# Mutating an antibody Fv against a bacterial DUF4258 domain-containing protein

Target sequence: MHCKQIILSRHAVQRMFTRGIPVSEVESVIQQGQMIEDYPDDHPYPSCLLLGESPEIPLHVVVAMDEGDGRCIVVTTYRPSPDQWHLDNKTRKP

Starting Fv: VH: EVQLVQSGAEVKKPGESLKISCKGSGYTSTLFTDGWVRQMPGKGLEWMGMIRFVDLKTYYSEKFKVQVTISADKSISTAYLQWSSLKASDTAMYYCARADIMDPSIYDYWGQGTLVTVSS VL: DIVMTQTPLSLSVTPGQPASISCRSSQSLLNRFGDNLLHWYLQKPGQSPQLLIYEADFRESGVPDRFSGSGSGTDFTLKISRVEAEDVGVYYCMQGLEKPYTFGQGTKVEIK

Predicted starting complex, target first:
């Protein structure tokens, strides 16, 4: 995913802090991660779910795209739970 | 310093129109929404609707959709709540509150409230 | 619309004692990413509401650590470990999962 600017909201930073997720890991997932879900109807901006390339330390990052400005806004980030995700970290459990 | 300053108290008669305002300062308004919350005398909080400053998109609670109009002027960071014909049952305190566009239900700053009294 | 139910509706507390307020929703408040979109506000007498807790258990900046939130899905709790005089007012839970956003009825906390 290509972004001219990555923006972390105050609330996203707080979630990263309490979950022990470094900013550098989030930025790496945005640049090099795989889109595993697409949310084109999200408002005010379309968003997507990205999975990081490291299988040892899986990370999900939700990014909204302000397409007019080329800005990427981190909505949330978390480590996928096996309670909610299959072992591939791409397929939701029912 | 983040502030939301609302217009002053209003005393009106049934059938009159009214437009009250909520002016934000100390932040970039296009990164936020403005929500309106009603509190009838002695009662709890009721969410009325909201407006997103970046695109002026509005959302209404169905209860209020026909009764009020929500609008904003981005150039002065001001949101408005408007009635074309007031009823006595519109007597209430009206609060505005802001939320980040990415967390639109988290109202972190509130206006001081505008008391609207509608009586014959 | 999601119905929010608070208990108790009124609470009279001796200063320094704990208080606990329950909030239940008519459906789960978990969003697609596992966040609970449940927020707590305090309205002190004669004042505007103020945010205390967002997303069930995150304390807003400037809120004393005697306030804590917990719960998930449909069942949530606000706790005050030691009630002080300035904690008097009406506490509201609010769901932010679906529009229209909805509040609980409020819990009035008084000092006896």
């Amino acid at each position: 995913m290509h972004c001219k600017q990555i923006i972390l909201s105050r609330h996203a930073v707080q979630r990263m802090f309490t979950r022990g997720i470094p900013v550098s890991e989030v930025e790496s997932v945005i640049q090099q991660g795989q889109m595993i879900e697409d949310y084109p109807d999200d408002h005010p901006y379309p968003s997507c779910l990205l999975l990081g390339e490291s299988p040892e330390i899986p990370l999900h990052v939700v990014v909204a795209m302000d397409e007019g400005d080329g800005r990427c806004i981190v909505v949330t980030t978390y480590r996928p739970s096996p309670d909610q995700w299959h072992l591939d970290n791409k397929t939701r459990k029912p | 310093e983040v502030q939301l300053v609302q217009s002053g108290a209003e005393v009106k008669k049934p059938g009159e129109s009214l437009k009250i305002s909520c002016k934000g300062s100390g932040y970039t308004s296009t990164l936020f929404t403005d929500g309106w919350v009603r509190q009838m005398p002695g009662k709890g909080l009721e969410w009325m609707g909201m407006i997103r400053f970046v695109d002026l998109k509005t959302y209404y609670s169905e209860k209020f959709k026909v009764q009020v109009t929500i609008s904003a002027d981005k150039s002065i960071s001001t949101a408005y709540l408007q009635w074309s014909s007031l009823k006595a049952s519109d007597t209430a305190m009206y609060y505005c509150a802001r939320a980040d566009i990415m967390d639109p239900s988290i109202y972190d700053y509130w206006g001081q409230g505008t008391l609207v009294t509608v009586s014959s | 619309d999601i119905v929010m139910t608070q208990t108790p509706l009124s609470l009279s507390v001796t200063p320094g004692q704990p208080a606990s307020i329950s909030c239940r929703s008519s459906q789960s408040l978990l969003n697609r990413f596992g966040d609970n979109l449940l927020h707590w506000y305090l309205q002190k007498p004669g004042q505007s509401p103020q945010l205390l807790i967002y997303e069930a258990d995150f304390r807003e900046s400037g809120v004393p650590d005697r306030f804590s939130g917990s719960g998930s899905g449909t069942d949530f709790t606000l706790k005050i470990s030691r009630v002080e005089a300035e904690d008097v007012g009406v506490y509201y839970c609010m769901q932010g999962l679906e529009k229209p956003y909805t509040f609980g009825q409020g819990t009035k906390v008084e000092i006896k």

The site combined a basic helical stretch (Arg10, His11, Gln14, Arg15, Thr18, Arg19), strands bearing Tyr39, Val62, Ile73, Val75, Thr76 and Tyr78, and a loop spanning Asp42 through Tyr45.

Antibody residues carry H: or L: for heavy or light chain and are numbered sequentially along each; unprefixed residues belong to the target. All structures and binding outcomes here were computed, not measured. The template is the best design at each step.

## Mutant 1

L:Arg32 to Leu replaced a CDR-L1 residue that lay against Tyr39, formed a salt bridge with Asp42 and shared a backbone hydrogen bond with Arg92. The mutant ranked far lower than the starting template and was dropped. It could not be placed reliably, but leucine's inability to pair with Asp42 is a plausible cause.

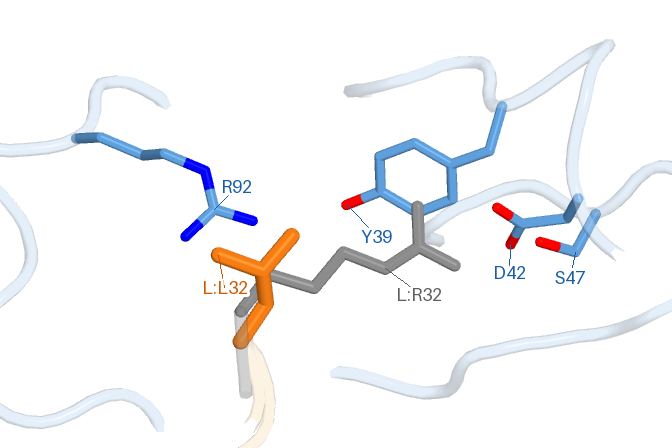
L:Arg32 to Leu near Tyr39, Asp42 and Arg92, with the old side chain gray, the new one orange and target residues blue. Here and below, any dashes link polar atoms that lie close in one sampled model; the text counts only contacts that most of the models share.

## Mutant 2

H:Val54 to Trp came with L:Phe33 to Met. The valine had grazed Tyr45, while the phenylalanine sat among Tyr39, Val62, Thr76 and Tyr78. The pair was predicted to destabilize the complex greatly and was discarded. With no trustworthy structure, crowding by tryptophan could not be distinguished from changed packing at methionine.

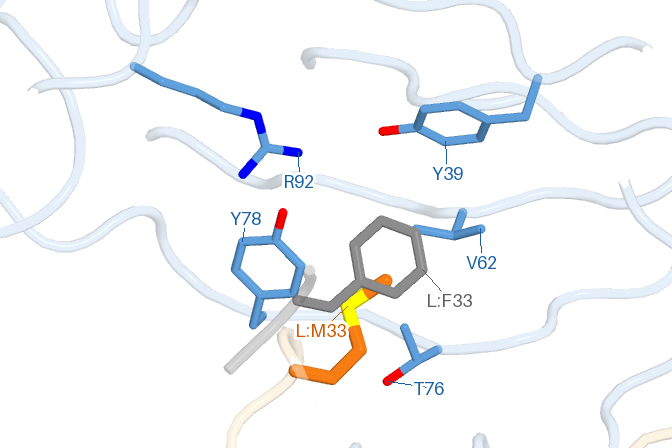
L:Phe33 to Met beside Tyr39, Val62, Thr76 and Tyr78.

## Mutant 3

H:Arg52 to Gly removed a side chain resting on Pro44, and H:Asp103 to Glu lengthened one that just reached His11. The ranking hardly moved, so the template stayed. Glycine made no lasting contact, but glutamate packed against His11, H:Val54 against Pro44 and H:Met102 against Val75, perhaps offsetting the loss.

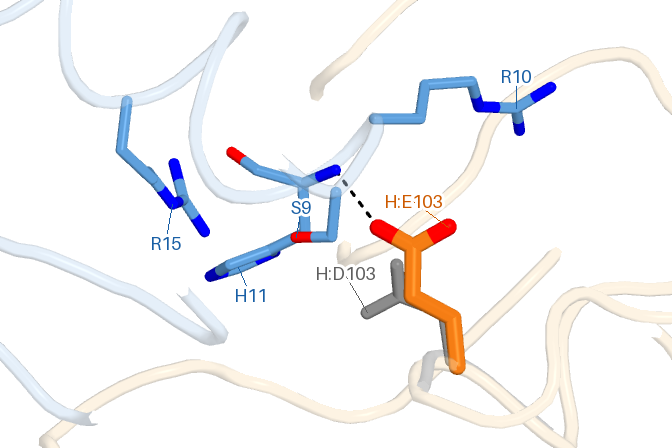
H:Asp103 to Glu near Ser9, His11 and Arg15.

## Mutant 4

L:Arg32 to Lys kept the positive charge at the position contacting Tyr39, Asp42 and Arg92. It ranked lower and was not kept. No dependable binding geometry emerged. Charge alone seemed insufficient, possibly because arginine's flat guanidinium group can both stack on a ring and donate several hydrogen bonds.

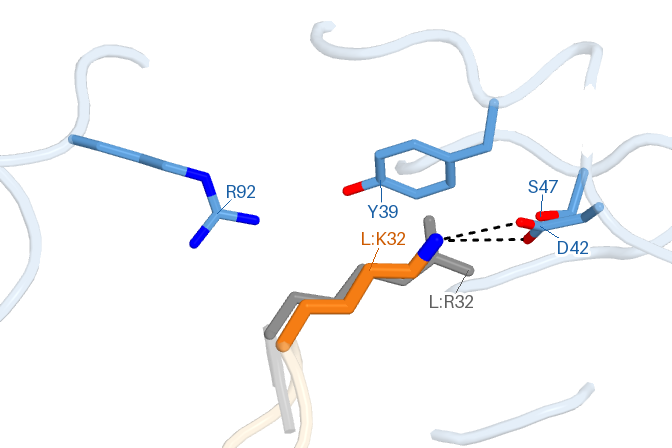
L:Arg32 to Lys beside Tyr39, Asp42 and Arg92.

## Mutant 5

H:Tyr59 to Pro altered a CDR-H2 residue with no persistent target contact, while L:Phe33 to Leu replaced the ring touching Tyr39, Val62, Thr76 and Tyr78. Together they were expected to hurt badly, and neither was retained. The modelled complex was too uncertain to interpret. Proline may have distorted the backbone, or leucine may have fitted poorly.

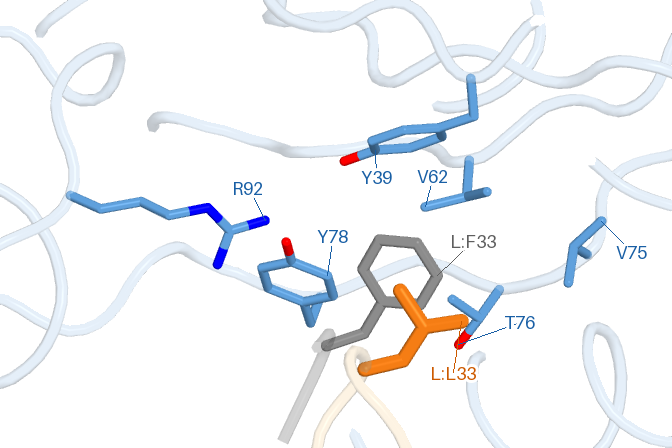
L:Phe33 to Leu among Tyr39, Val62, Thr76 and Tyr78.

## Mutant 6

L:Phe58 to Asn exchanged a CDR-L2 ring lying against Gln14 and Thr18 for a small amide. This mutant ranked far higher and became the template.

Asparagine only brushed Thr18. Elsewhere, H:Val54 gained packing against Pro44 as H:Ile101 lost it, H:Asp100 met Ser9, and H:Arg98 came near the like-charged Arg10. A purely hydrophobic ring may have suited this polar helix face poorly, although the contacts do not readily explain so large a gain.

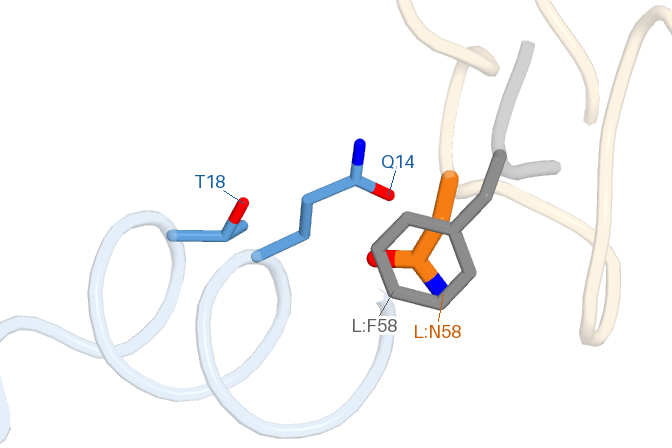
L:Phe58 to Asn beside Gln14 and Thr18.

## Mutant 7

L:Asp35 to Glu extended an acid already paired with Arg19, and L:Asn58 to Tyr replaced the amide brushing Thr18. The combination was predicted to stabilize the complex, and both mutations were carried forward.

Glutamate kept the salt bridge and added packing and a hydrogen bond to Thr76. Tyrosine lay against Arg15 and Thr18 and hydrogen-bonded to Arg19, which phenylalanine's side chain cannot do. Either the longer acid or the hydroxyl-bearing ring could account for the gain.

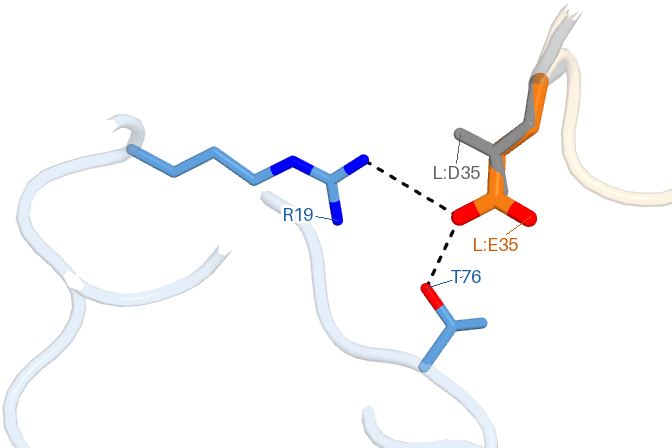
L:Asp35 to Glu beside Arg19 and Thr76.

## Mutant 8

H:Asp103 to Trp replaced a CDR-H3 acid that, in this template, hydrogen-bonded to Ser9 and formed a salt bridge with Arg15. The mutation was expected to hurt and was rejected.

Tryptophan packed against Arg15, Val75 and Thr76 and hydrogen-bonded to the Val75 backbone. However, H:Asp100 lost its packing with Ser9, L:Tyr58 its packing with Thr18, and L:Glu60 its hydrogen bond to His11. Added bulk apparently could not repay the missing charge pair and disturbed neighbors.

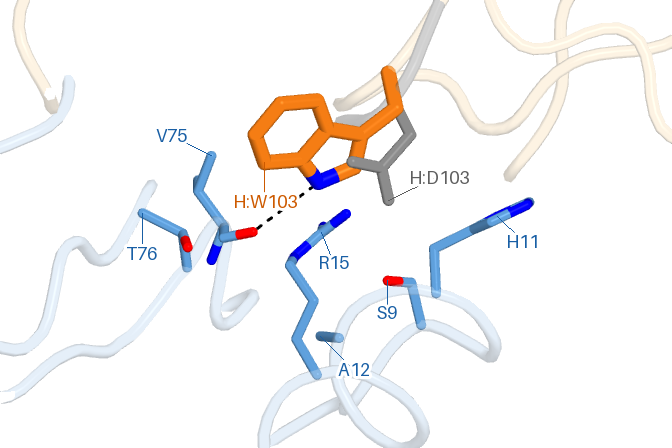
H:Asp103 to Trp near Ser9, Arg15, Val75 and Thr76.

## Mutant 9

H:Leu56 to Ser changed a residue without a stable target contact, and H:Met102 to Ala trimmed one touching Pro44, Ala64, Ile73 and Val75. The mutant ranked level with the template, which was retained. Serine stayed out of contact, and alanine only skimmed Ser9, Ile73, Val74 and Val75, suggesting that methionine's broad packing contributed little.

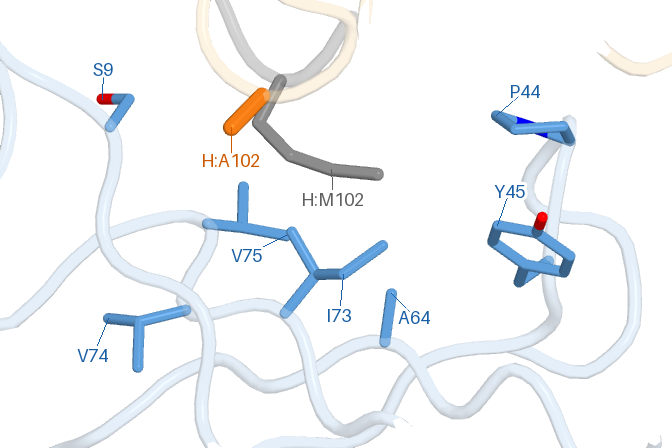
H:Met102 to Ala near Pro44, Ala64, Ile73 and Val75.

## Mutant 10

L:Leu97 to Arg added charge at a CDR-L3 position with no consistent target contact. It was expected neither to help nor to hurt and was left behind. Arginine found no partner either, which probably explains the indifference.

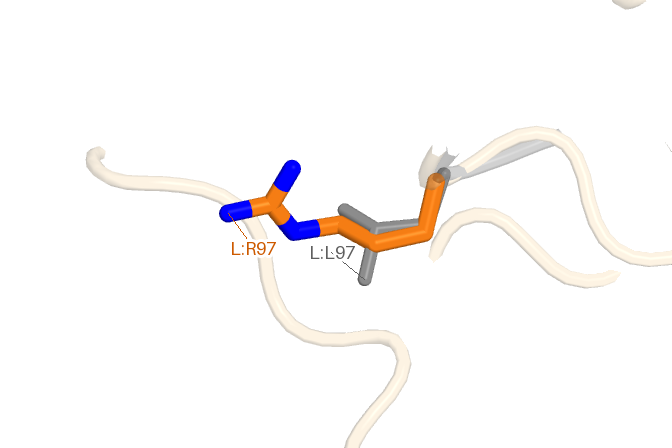
L:Leu97 to Arg, with no target residue close enough to draw.

## Mutant 11

H:Met102 to Pro put a rigid ring in place of the flexible chain contacting Pro44, Ala64, Ile73 and Val75. Predicted stability was essentially unchanged, and the template stood. Proline retained only Ile73, but H:Leu31 reached Arg71 and Ile73, H:Ile101 regained Pro44, and H:Arg98 no longer sat close to Arg10. Gains and losses seemingly balanced.

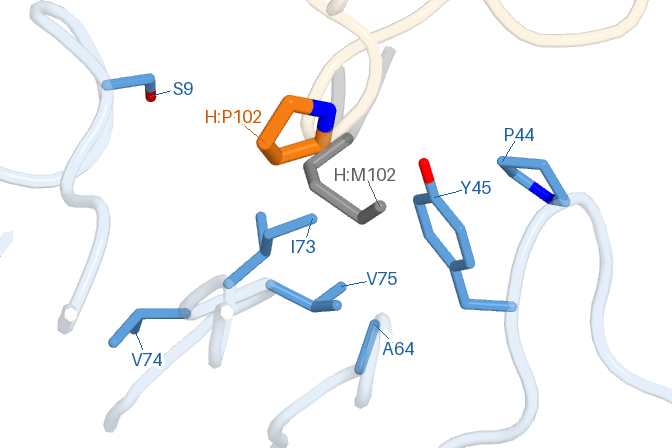
H:Met102 to Pro near Pro44, Ala64, Ile73 and Val75.

## Mutant 12

L:Tyr54 to His accompanied L:Tyr58 to Pro. The former tyrosine, a framework residue, had touched His11, Gln14 and Arg15 and hydrogen-bonded to Gln14; the latter had contacted Arg15, Thr18 and Arg19. The pair ranked lower and was dropped.

Histidine kept only His11, and proline had no lasting contact. The H:Asp103 bond to Ser9 and L:Glu55 packing against Arg15 also disappeared. Reduced coverage of the helix was the likely cause, though neither mutation was tested alone.

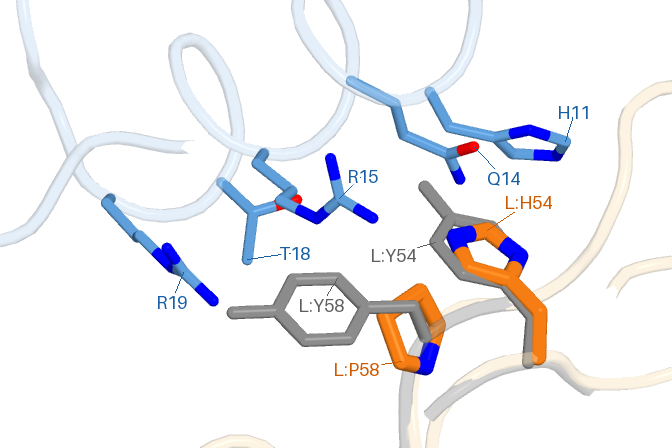
L:Tyr54 to His and L:Tyr58 to Pro along His11, Gln14, Arg15, Thr18 and Arg19.

## Mutant 13

H:Ile106 to Leu reshaped a contact with His11, while L:Glu60 to Asp shortened an acid that paired with Arg10 and hydrogen-bonded to His11. The ranking held steady, and neither was adopted.

Leucine still touched His11 and aspartate still paired with Arg10, which may have sufficed. The His11 hydrogen bond vanished, as did that between H:Asp103 and Ser9, while H:Leu31 picked up Ile7, Arg71 and Ile73 and H:Arg98 left the vicinity of Arg10.

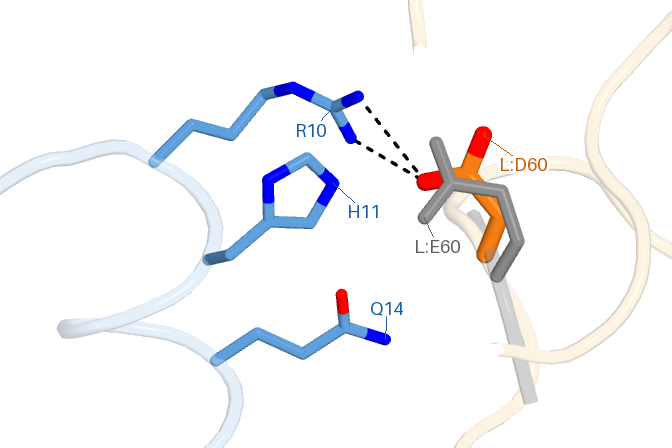
L:Glu60 to Asp beside Arg10, His11 and Gln14.

## Mutant 14

L:Arg32 to Tyr placed an aromatic ring where arginine had engaged Tyr39, Asp42 and Arg92. Severe destabilization was predicted, so arginine stayed. No reliable pose was available, but tyrosine, like leucine, lacks a positive charge, and both suffered larger drops than lysine. That pattern points to the Asp42 salt bridge.

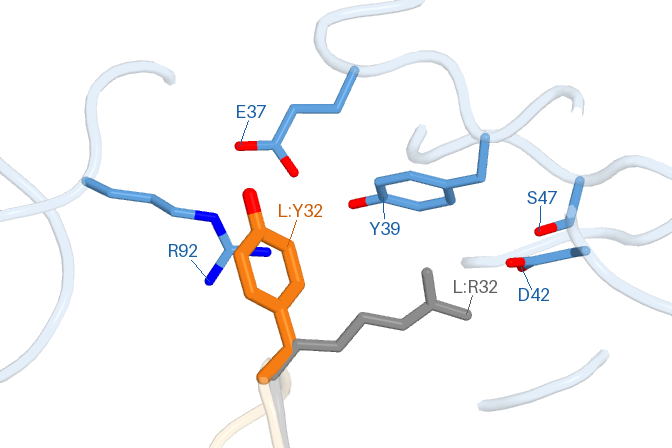
L:Arg32 to Tyr, overlaid on the template's pose, near Tyr39, Asp42 and Arg92.

## Mutant 15

H:Ile101 to Asn changed a residue lightly touching Pro44, Tyr45 and Ile73, and L:Glu55 to Arg reversed a charge paired with Arg15. This mutant ranked far lower and was discarded.

Asparagine grazed Pro44, while the new arginine lay against Arg15. Among other shifts, H:Met102 lost Ala64 and H:Leu31 gained Arg71. Turning a salt bridge into repulsion is the likeliest explanation, though the asparagine may have contributed.

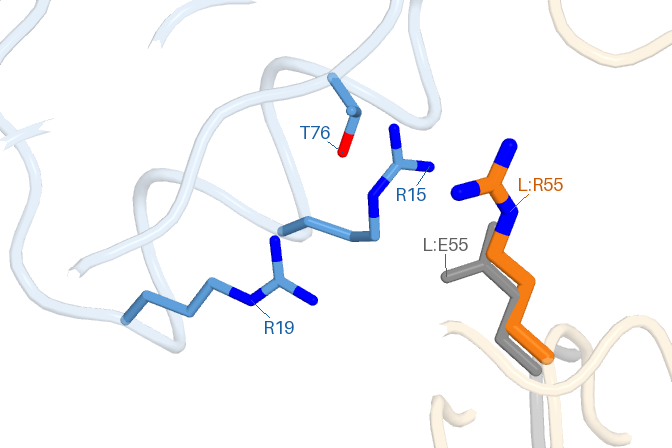
L:Glu55 to Arg near Arg15, Arg19 and Thr76.

## Mutant 16

H:Arg52 to Tyr was combined with H:Met102 to Pro. The arginine had rested on His43 and Pro44, and the methionine on Pro44, Ala64, Ile73 and Val75. The pair was expected to help and became the template.

Tyrosine kept arginine's partners, and proline touched Ile73. H:Leu31 gained Tyr45, Arg71 and Ile73, and H:Arg98 was no longer near Arg10. Since proline alone had been neutral, the gain probably came from tyrosine or the pairing. An uncharged ring may fit the histidine and proline rings of this target loop better.

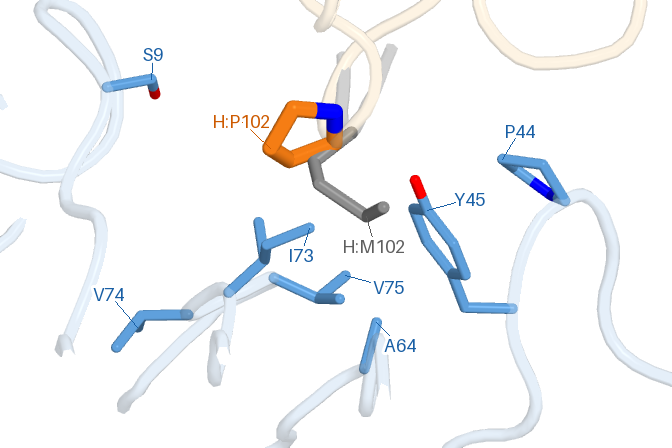
H:Met102 to Pro beside Pro44, Tyr45, Ile73 and Val75.

## Mutant 17

H:Asp108 to Ala removed an acid that paired with Arg10 and touched His11, while L:Phe33 to Asn replaced the ring among Tyr39, Val62, Thr76 and Tyr78. The mutant ranked about the same, leaving the template in place.

Alanine only just reached Arg10 and His11, and asparagine retained Thr76 alone. A new hydrogen bond from H:Tyr109 to Arg10 may have compensated, but the contacts do not fully explain this tolerance.

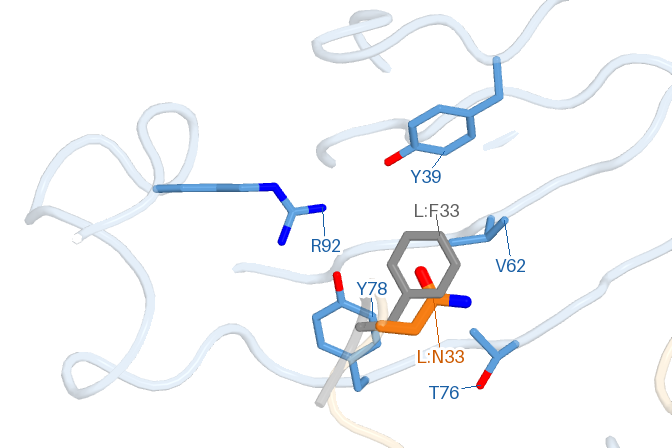
L:Phe33 to Asn among Tyr39, Val62, Thr76 and Tyr78.

## The resulting design and what the target wants

Mutant 16 was the best overall and ranked far higher than the start. It carried H:Arg52 to Tyr, H:Met102 to Pro, L:Asp35 to Glu and L:Phe58 to Tyr.

Final Fv: VH: EVQLVQSGAEVKKPGESLKISCKGSGYTSTLFTDGWVRQMPGKGLEWMGMIYFVDLKTYYSEKFKVQVTISADKSISTAYLQWSSLKASDTAMYYCARADIPDPSIYDYWGQGTLVTVSS VL: DIVMTQTPLSLSVTPGQPASISCRSSQSLLNRFGENLLHWYLQKPGQSPQLLIYEADYRESGVPDRFSGSGSGTDFTLKISRVEAEDVGVYYCMQGLEKPYTFGQGTKVEIK

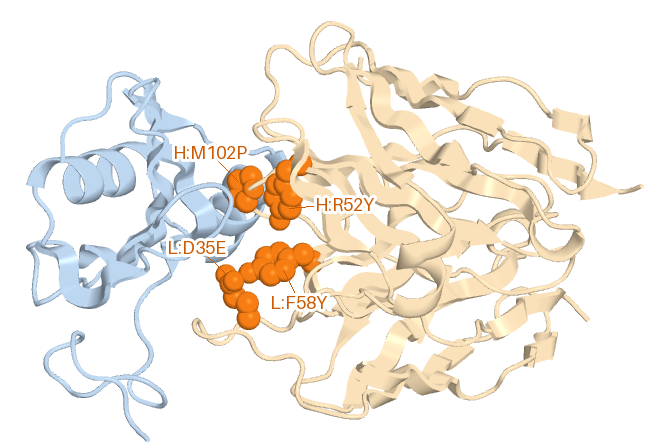
The whole final complex, with the target pale blue, the binder pale orange and side chains differing from the start as orange spheres.

The predictions favor acids facing the basic helix: L:Glu55 and H:Asp103 at Arg15, L:Glu35 at Arg19, and Glu or Asp at L:60 for Arg10. Alongside them, they favor side chains that both pack and hydrogen-bond, namely L:Tyr54 and L:Tyr58. The clearest preference is for L:Arg32 at Tyr39 and Asp42, where even lysine fell short. At His43, Pro44 and Ile73, they favor H:Tyr52 together with H:Pro102.

Extensive contact did not always signal importance. H:Met102 was replaceable, and L:Phe33 remains ambiguous: it was only changed in pairs, with heavy losses for Met and Leu but no clear change for Asn. The predictions argue against replacing L:Arg32, putting tryptophan at H:103 or leaving phenylalanine at L:58, and probably against positive charge facing Arg15.